Designing an antibody Fv against RimM

The target is the bacterial 16S rRNA processing protein RimM, possibly a single domain of it: MSELEKDEFYNKDLIGCSVFSEESKCFGKIVRILETKSGALLEVYNNNTTYLIPLNKSFVMAININDKALVIKNLEKIASL

The starting Fv, heavy chain (HC) then light chain (LC): VH: EVQLVESGGGLVQPGKSLKLSCEASGFTLSKYTMHWVRQAPGRGLESVAYIYSDGSITKYADAVKGRFTVSRDNAKNLLFLQMNILKSEDTAMYYCAREEHGLDYWGQGTMVTVSS VL: DIQMTQSPSSLPASLGDRVTINCQASQDVFDLLNWYQQKPGKAPKLLIYYADNLADGVPSRFSGSGSGRDSSFTISSLESEDIGSYYCQQMYGSPPTFGPGTKLEIK

Structure prediction before any mutation:
């Protein structure tokens, strides 16, 4: 399998994945992907609110498609509205 | 031709309720997140609510949270805004709008006036 | 909520002028910044989405730039049909929020 082919499918395949902190606390599920020229943003839904997390190395530490899980960092820089 | 037509506005007393409708045509409503945006006379634009394409997620501005409910009937190409406990501050032109990146199509609006 | 400001609030300009309107957000909104035109008595019209993309059917004299907290909107050569109010809008935070608007007038 090519990593580039997986990356092209990852954006669509990320919908429904759960988002965790490094401490394994769940922050919700990805419900939408917004594509911009500077990269994709992941829209995460949790408890009647949504967050947008940039899909890049500054925020996303790990992606496990088979487990439908992402690990994120820098939570203090993410708008909580 | 993409068209959005709002209806249901009017003059109401404070504390009363009003239900707005938005009829969509020329596109598949069920594929789009939809928004309600309002504009008080002589004032700027203010987001009110939005609802995901399948109705699974709704979001409200703080000023209307708990009083307004957005909903949709995709089979009938309709979007709704139930407005309860209306206040004078809710007086505005109410627009429905489609989201595709930005808000790319808007209706012409329906006027809601809340006055004694 | 993410607060938006615009400058100037009112902009008198002459036909053919290059016009620039600035928009500031209270926090980083990345590229999720749109521009709308509203002519008197009409619904708003999307001009620019995601900072610098021209919406379908919008003349090439309109452009957007910037990212993060600071964005700008430019009309390269003002035409009489461009009179109206211009609003920026962020869609990064929820709810989306608009700037207070800039009224563009021919002097």

The site spans target strand residues Lys29, Val31, Arg32, Leu34, Glu35, Leu41, Glu43, Tyr45, Thr50 and Leu52, with loop residues Ile15, Thr36 and Lys37. Initially, HC faces the side around Val31 and Arg32, while LC covers Leu34 to Ser38 and Leu41. Numbering is sequential along each chain, and residues without an HC or LC label belong to the target.

All structures and binding effects here are computed, and none is measured. Each design is compared with the parent sequence, the best so far, and its mutations are kept only where stated.

1. What do HC Ile57Phe + LC Leu32Trp do? Prediction: The pair is computed to be highly unfavorable, with no reliable pose. In the parent sequence, HC Ile57 (CDR-H2) rests against Val31, Tyr45 and Thr50, and LC Leu32 (CDR-L1) against Leu34 and Leu41. Aromatic rings may be too bulky for one or both spots.

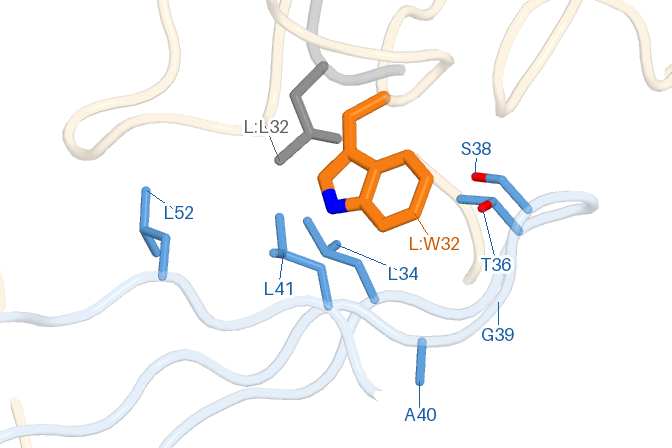
LC Leu32Trp near target Leu34, Thr36 and Leu41, with the old side chain gray, the new one orange and target residues blue. Here and below, any dashes link polar atoms that lie close in one sampled model; only those that persist from model to model count as bonds in the text.

2. How does HC Thr33Ile + LC Ser94Thr compare? Prediction: Modelled binding is essentially unchanged. HC position 33 (CDR-H1) trades a hydrogen bond to Arg32 for nonpolar contact with it, which arginine's long side chain can offer. LC position 94 (CDR-L3) only grazes Thr50 before, and Thr50 and Ser80 after.

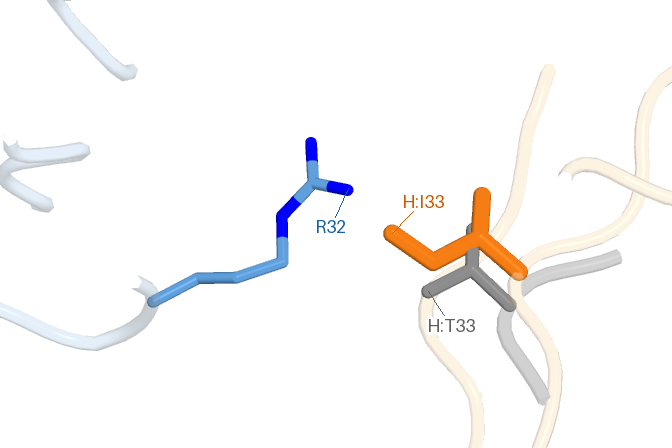
HC Thr33Ile beside target Arg32.

3. What about HC Thr33Ile + LC Tyr92Lys? Prediction: The calculation favors this design, which becomes the parent sequence. HC Ile33 again leans on Arg32. LC Tyr92 (CDR-L3) touches Leu41, Leu52 and Ala79 and hydrogen-bonds to the Leu52 backbone, whereas lysine keeps only the Leu52 packing. HC Lys59 gains a hydrogen bond to Thr50. Comparison with design 2 suggests the lysine contributes, although its reduced contacts do not explain how.

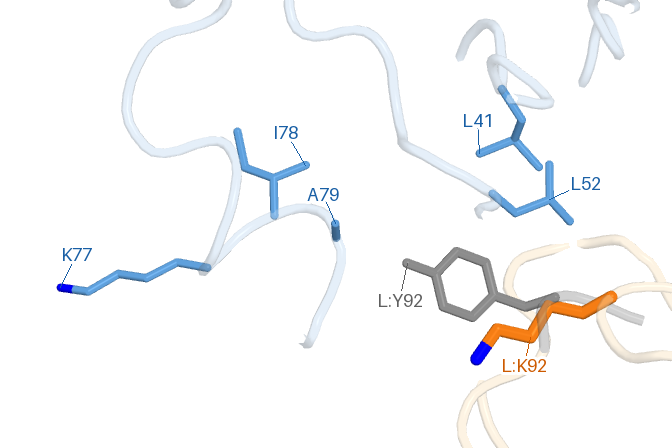
LC Tyr92Lys near target Leu41, Leu52 and Ala79.

4. What follows from HC Glu99Asp + LC Asp31Asn + LC Tyr50Arg? Prediction: The Fv is far less likely to bind, by the model, which cannot place it with confidence. The mutations shorten the CDR-H3 salt-bridge partner of Arg32, neutralize the CDR-L1 acid that hydrogen-bonds to Thr36 and Ser38, and replace a CDR-L2 ring lying on Thr36. Added positive charge near Lys37 may be unwelcome.

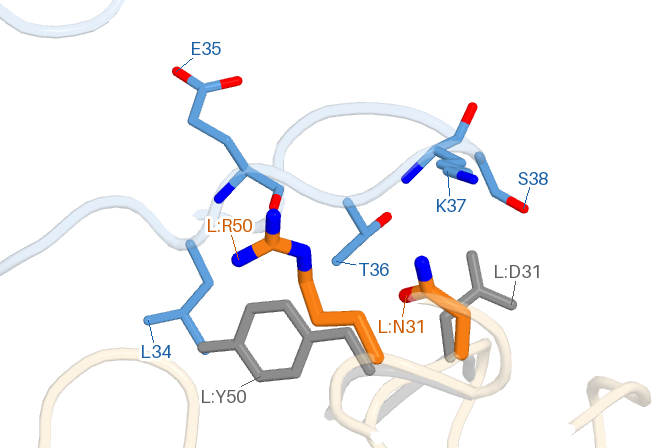
LC Asp31Asn + LC Tyr50Arg, laid onto the parent pose near target Thr36, Lys37 and Ser38.

5. How does HC Tyr52Arg + HC Lys59Asn + LC Tyr50Phe fare? Prediction: It is strongly disfavored by the calculation, and no dependable complex emerges. In CDR-H2, HC Tyr52 hydrogen-bonds to Glu43, and HC Lys59 to Thr50 and the Asn48 backbone. Arginine could pair with Glu43 but may be repelled by Arg32, and asparagine has less reach than lysine. LC position 50 keeps the ring that meets Thr36 but loses its hydroxyl.

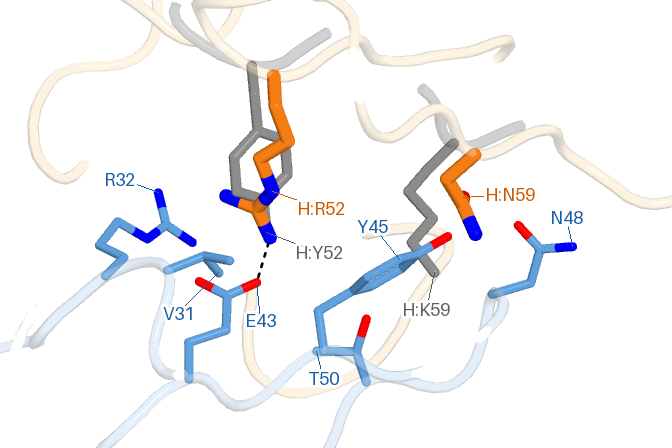
HC Tyr52Arg + HC Lys59Asn near target Arg32, Glu43, Asn48 and Thr50.

6. What is the effect of HC Glu99Leu + LC Asn53Glu? Prediction: The pair is predicted to diminish binding sharply, leaving the pose uncertain. Leucine cannot form the salt bridge that HC Glu99 makes with Arg32. LC Asn53 (CDR-L2) only brushes Lys37, so the missing bridge is the likelier cause.

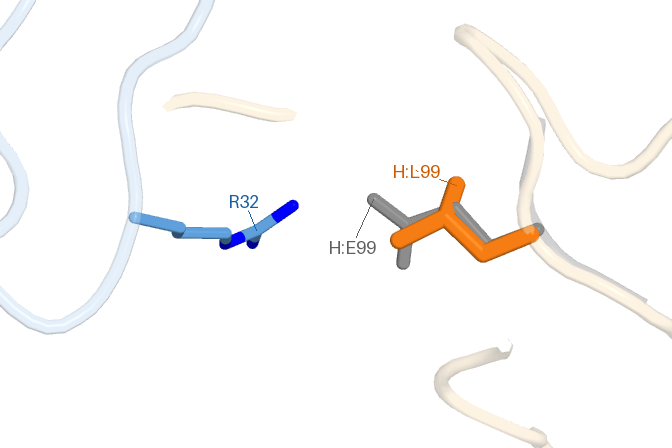
HC Glu99Leu, laid onto the parent pose beside target Arg32.

7. What happens with HC Tyr52Ser + LC Phe30Tyr + LC Leu32Pro? Prediction: The modelled interaction gets much weaker and has no trustworthy geometry. Serine is probably too short to reach Glu43 as HC Tyr52 does. In CDR-L1, a hydroxyl is added to the ring facing Leu41 and Pro54, while proline may distort the loop and forfeit leucine's fit against Leu34 and Leu41.

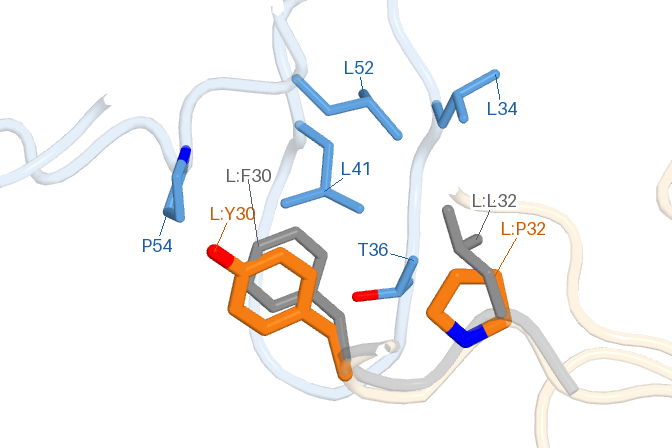
LC Phe30Tyr + LC Leu32Pro, laid onto the parent pose near target Leu34, Leu41 and Pro54.

8. Where do HC Ile33Thr + HC Ile57Ala + LC Lys92Tyr lead? Prediction: The combination is computed to be very unfavorable, without a credible pose. Two mutations restore the original residues facing Arg32 and Leu52, so this is the starting Fv with only HC Ile57Ala. Since that Fv has a defined pose, alanine appears too small to replace isoleucine against Val31 and Tyr45.

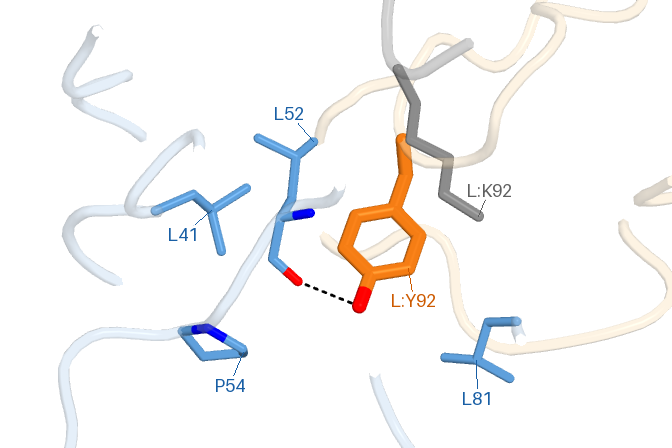
LC Lys92Tyr near target Leu41, Leu52, Pro54 and Leu81.

9. What do LC Phe30Trp + LC Asn53Asp bring? Prediction: This design is less likely to bind, by the model. Tryptophan adds Leu52 and Leu81 to phenylalanine's contacts with Leu41 and Pro54, and LC Asp53 forms a salt bridge with Lys37. However, LC Asp31 loses its hold on Thr36 and the Ser38 backbone, which may outweigh those gains.

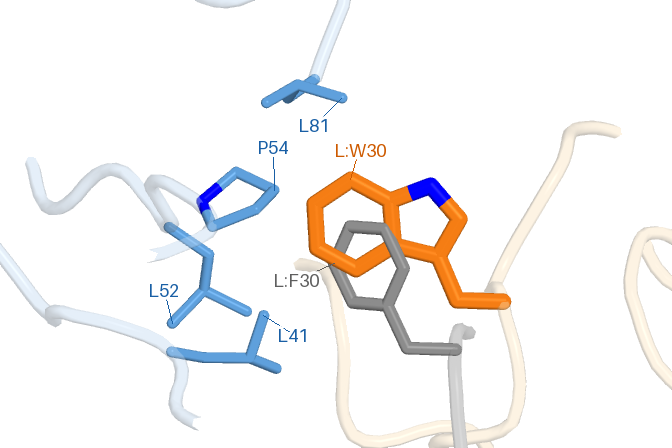
LC Phe30Trp among target Leu41, Leu52, Pro54 and Leu81.

10. How does HC Ser53Gln + HC Ser56Asp + LC Phe30Leu compare? Prediction: It is predicted to boost binding and becomes the parent sequence. Neither CDR-H2 serine has a steady contact; HC Gln53 now grazes Ile15 and Val31, while HC Asp56 stays clear. LC Leu30 gives up Pro54 and only skims Thr36 and Leu41. The pose shifts: LC Asp31 trades hydrogen bonds to Thr36 and the Ser38 backbone for bonds to Lys37, LC Leu32 reaches Thr36, and HC Lys59 leaves Asn48 to lie against Thr50. This reseating may explain the gain.

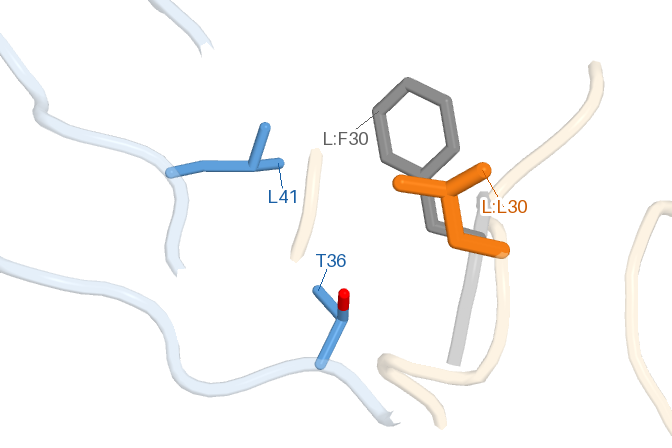
LC Phe30Leu near target Thr36 and Leu41, with the old binder laid onto the new pose.

11. What about HC Ile33Thr + LC Lys92Phe? Prediction: The calculation heavily disfavors the pair and settles on no clear pose. The residue against Arg32 becomes smaller and polar, and the one against Leu52 aromatic. The starting Fv accommodates similar residues, so the old contacts alone do not explain this result.

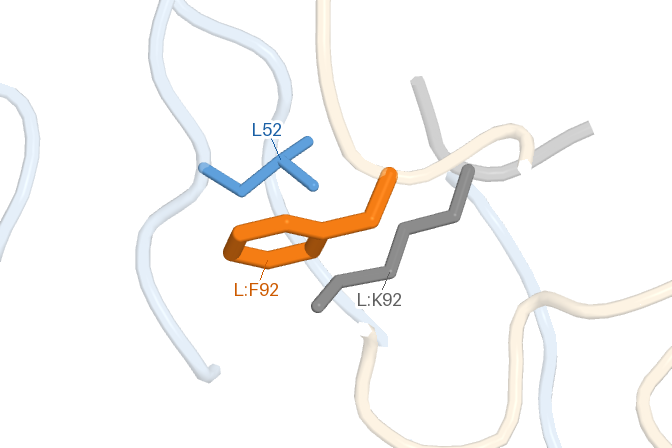
LC Lys92Phe beside target Leu52.

12. What results from HC Tyr50Phe + HC Tyr52Arg + LC Asp31Glu? Prediction: Modelled binding is far weaker, and the placement is unreliable. HC Tyr50 (CDR-H2) has no steady target contact. HC Tyr52, however, covers Val31 and hydrogen-bonds to Glu43, and LC Asp31 binds both the charge and the backbone of Lys37. Either of these two replacements could disturb a close fit.

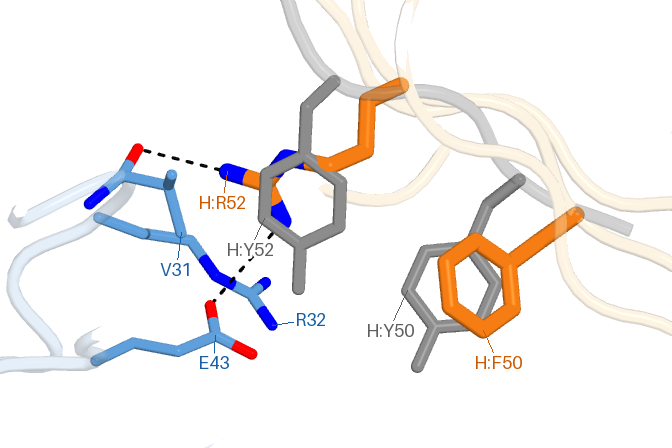
HC Tyr52Arg + HC Tyr50Phe near target Val31, Arg32 and Glu43.

13. What do HC Ile57Thr + LC Asp31Gly do? Prediction: They are predicted to diminish binding greatly. Threonine keeps Tyr45 but loses Val31, and puts a hydroxyl into a nonpolar contact. Glycine abandons Thr36 and Lys37 altogether, salt bridge included, and HC Lys59 lets go of Thr50. Both ends of the interface thus loosen.

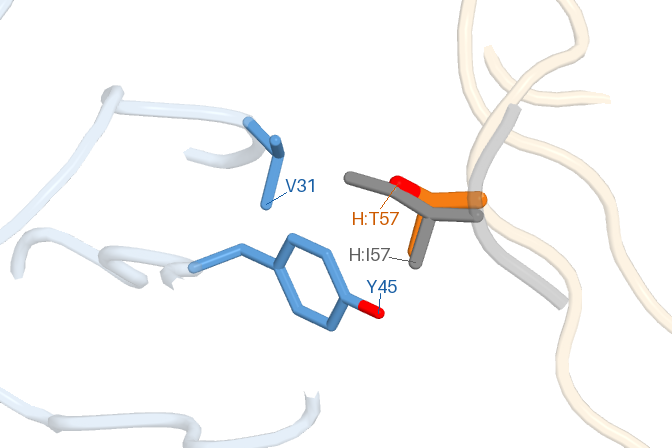
HC Ile57Thr near target Val31 and Tyr45.

14. How does HC Glu99Asp + LC Asp31Glu + LC Tyr50Arg fare? Prediction: The set is computed to be markedly unfavorable. HC Asp99 still bridges to Arg32, and LC Arg50 keeps tyrosine's current contact with Glu35 while adding a backbone hydrogen bond. HC Asp54 even gains a salt bridge with Lys29. Yet LC Glu31 loses Thr36 and Lys37, suggesting that length matters here as well as charge.

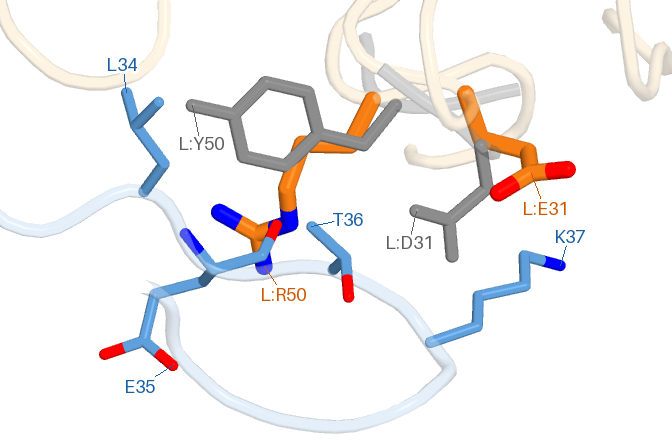
LC Asp31Glu + LC Tyr50Arg near target Glu35, Thr36 and Lys37.

15. What is the effect of HC Asp56Gly + LC Leu30Ile? Prediction: The calculation is roughly neutral. HC position 56 has no steady contact with either side chain. LC Ile30 rests on Thr36, where leucine lightly touches Thr36 and Leu41. Both positions seem peripheral in this pose.

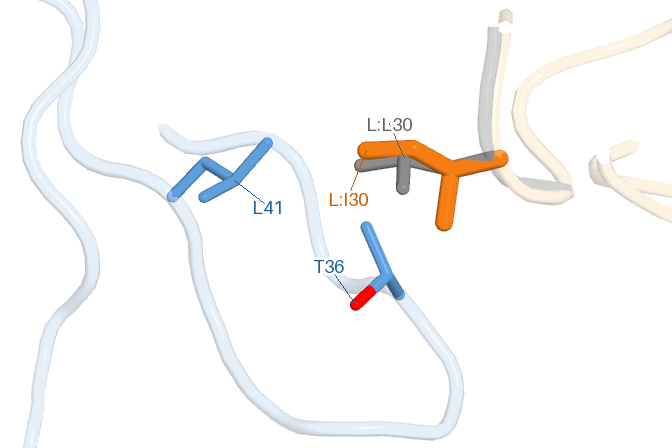
LC Leu30Ile near target Thr36 and Leu41.

16. What happens with HC Ile57Val + LC Pro96Val? Prediction: The modelled interaction gets stronger, and this design becomes the parent sequence. HC Val57 loses Val31 but keeps Tyr45 and, unlike threonine, is wholly nonpolar. LC position 96 (CDR-L3) has no steady target contact before or after, so any effect is probably indirect. HC Asp54 gains a salt bridge with Lys29, which may help, though design 14 shows that it is not sufficient.

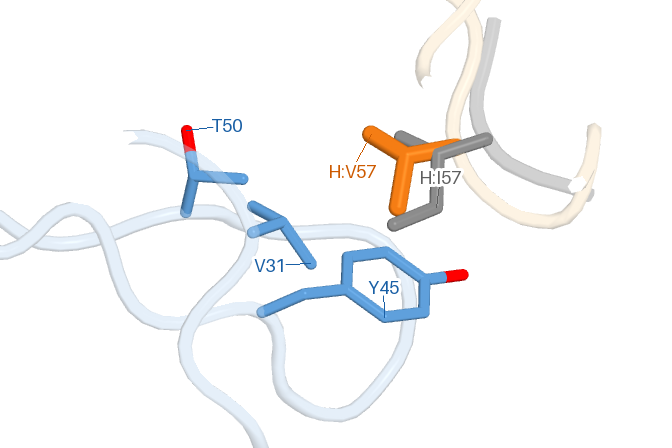
HC Ile57Val near target Val31, Tyr45 and Thr50.

17. What follows from HC Ile33Lys + LC Asp31Trp? Prediction: The Fv is much less likely to bind, by the model, and its pose is unresolved. Lysine brings a like charge to where isoleucine lies against Arg32. Tryptophan replaces the salt-bridge partner of Lys37 with a bulky neutral ring. Either could be responsible.

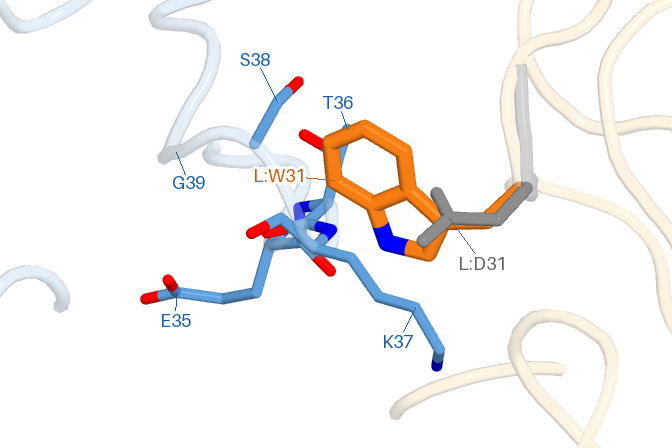
LC Asp31Trp, laid onto the parent pose near target Thr36, Lys37 and Ser38.

Design 16 is the best overall, carrying HC Thr33Ile + Ser53Gln + Ser56Asp + Ile57Val and LC Phe30Leu + Tyr92Lys + Pro96Val. It is predicted to bind far better than the starting Fv, with moderate confidence in its interface.

Its sequence is: VH: EVQLVESGGGLVQPGKSLKLSCEASGFTLSKYIMHWVRQAPGRGLESVAYIYQDGDVTKYADAVKGRFTVSRDNAKNLLFLQMNILKSEDTAMYYCAREEHGLDYWGQGTMVTVSS VL: DIQMTQSPSSLPASLGDRVTINCQASQDVLDLLNWYQQKPGKAPKLLIYYADNLADGVPSRFSGSGSGRDSSFTISSLESEDIGSYYCQQMKGSPVTFGPGTKLEIK

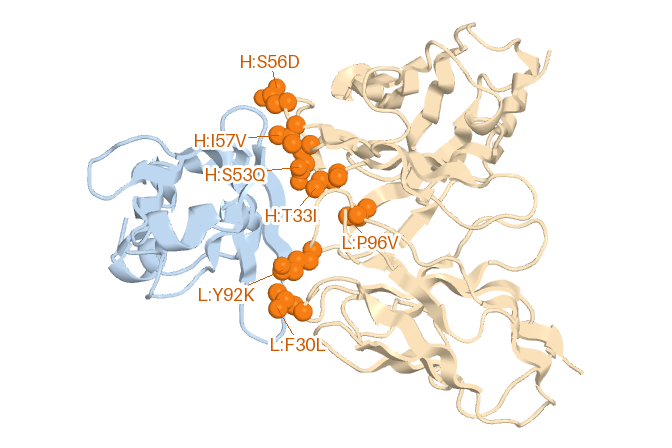
The final complex, with the target pale blue, the binder pale orange and side chains that differ from the start as orange spheres.

What does RimM want from a binder? The predictions favor acids facing its basic residues: HC Glu99 at Arg32, HC Asp54 at Lys29, and LC Asp31 and LC Asp52 at Lys37. They also favor moderate-sized aliphatic side chains: HC Ile33 on Arg32, valine or isoleucine at HC 57 on Tyr45, and LC Leu32 on Leu34 and Thr36. HC Tyr52 supplies a ring for Val31 and Arg32 and a hydrogen bond to Glu43, HC Lys59 reaches Thr50, and LC Tyr50 covers Glu35. At the edge, the preferred designs have leucine or isoleucine at LC 30 and lysine at LC 92.

The predictions disfavor designs that replace LC Asp31 (even with glutamate), HC Tyr52 or HC Glu99, or that put positive charge beside Arg32. The same holds for an aromatic, tiny or polar residue at HC 57, and for tryptophan or proline at LC 32. Because the mutations come in combinations, most of these preferences remain inferences about the individual positions.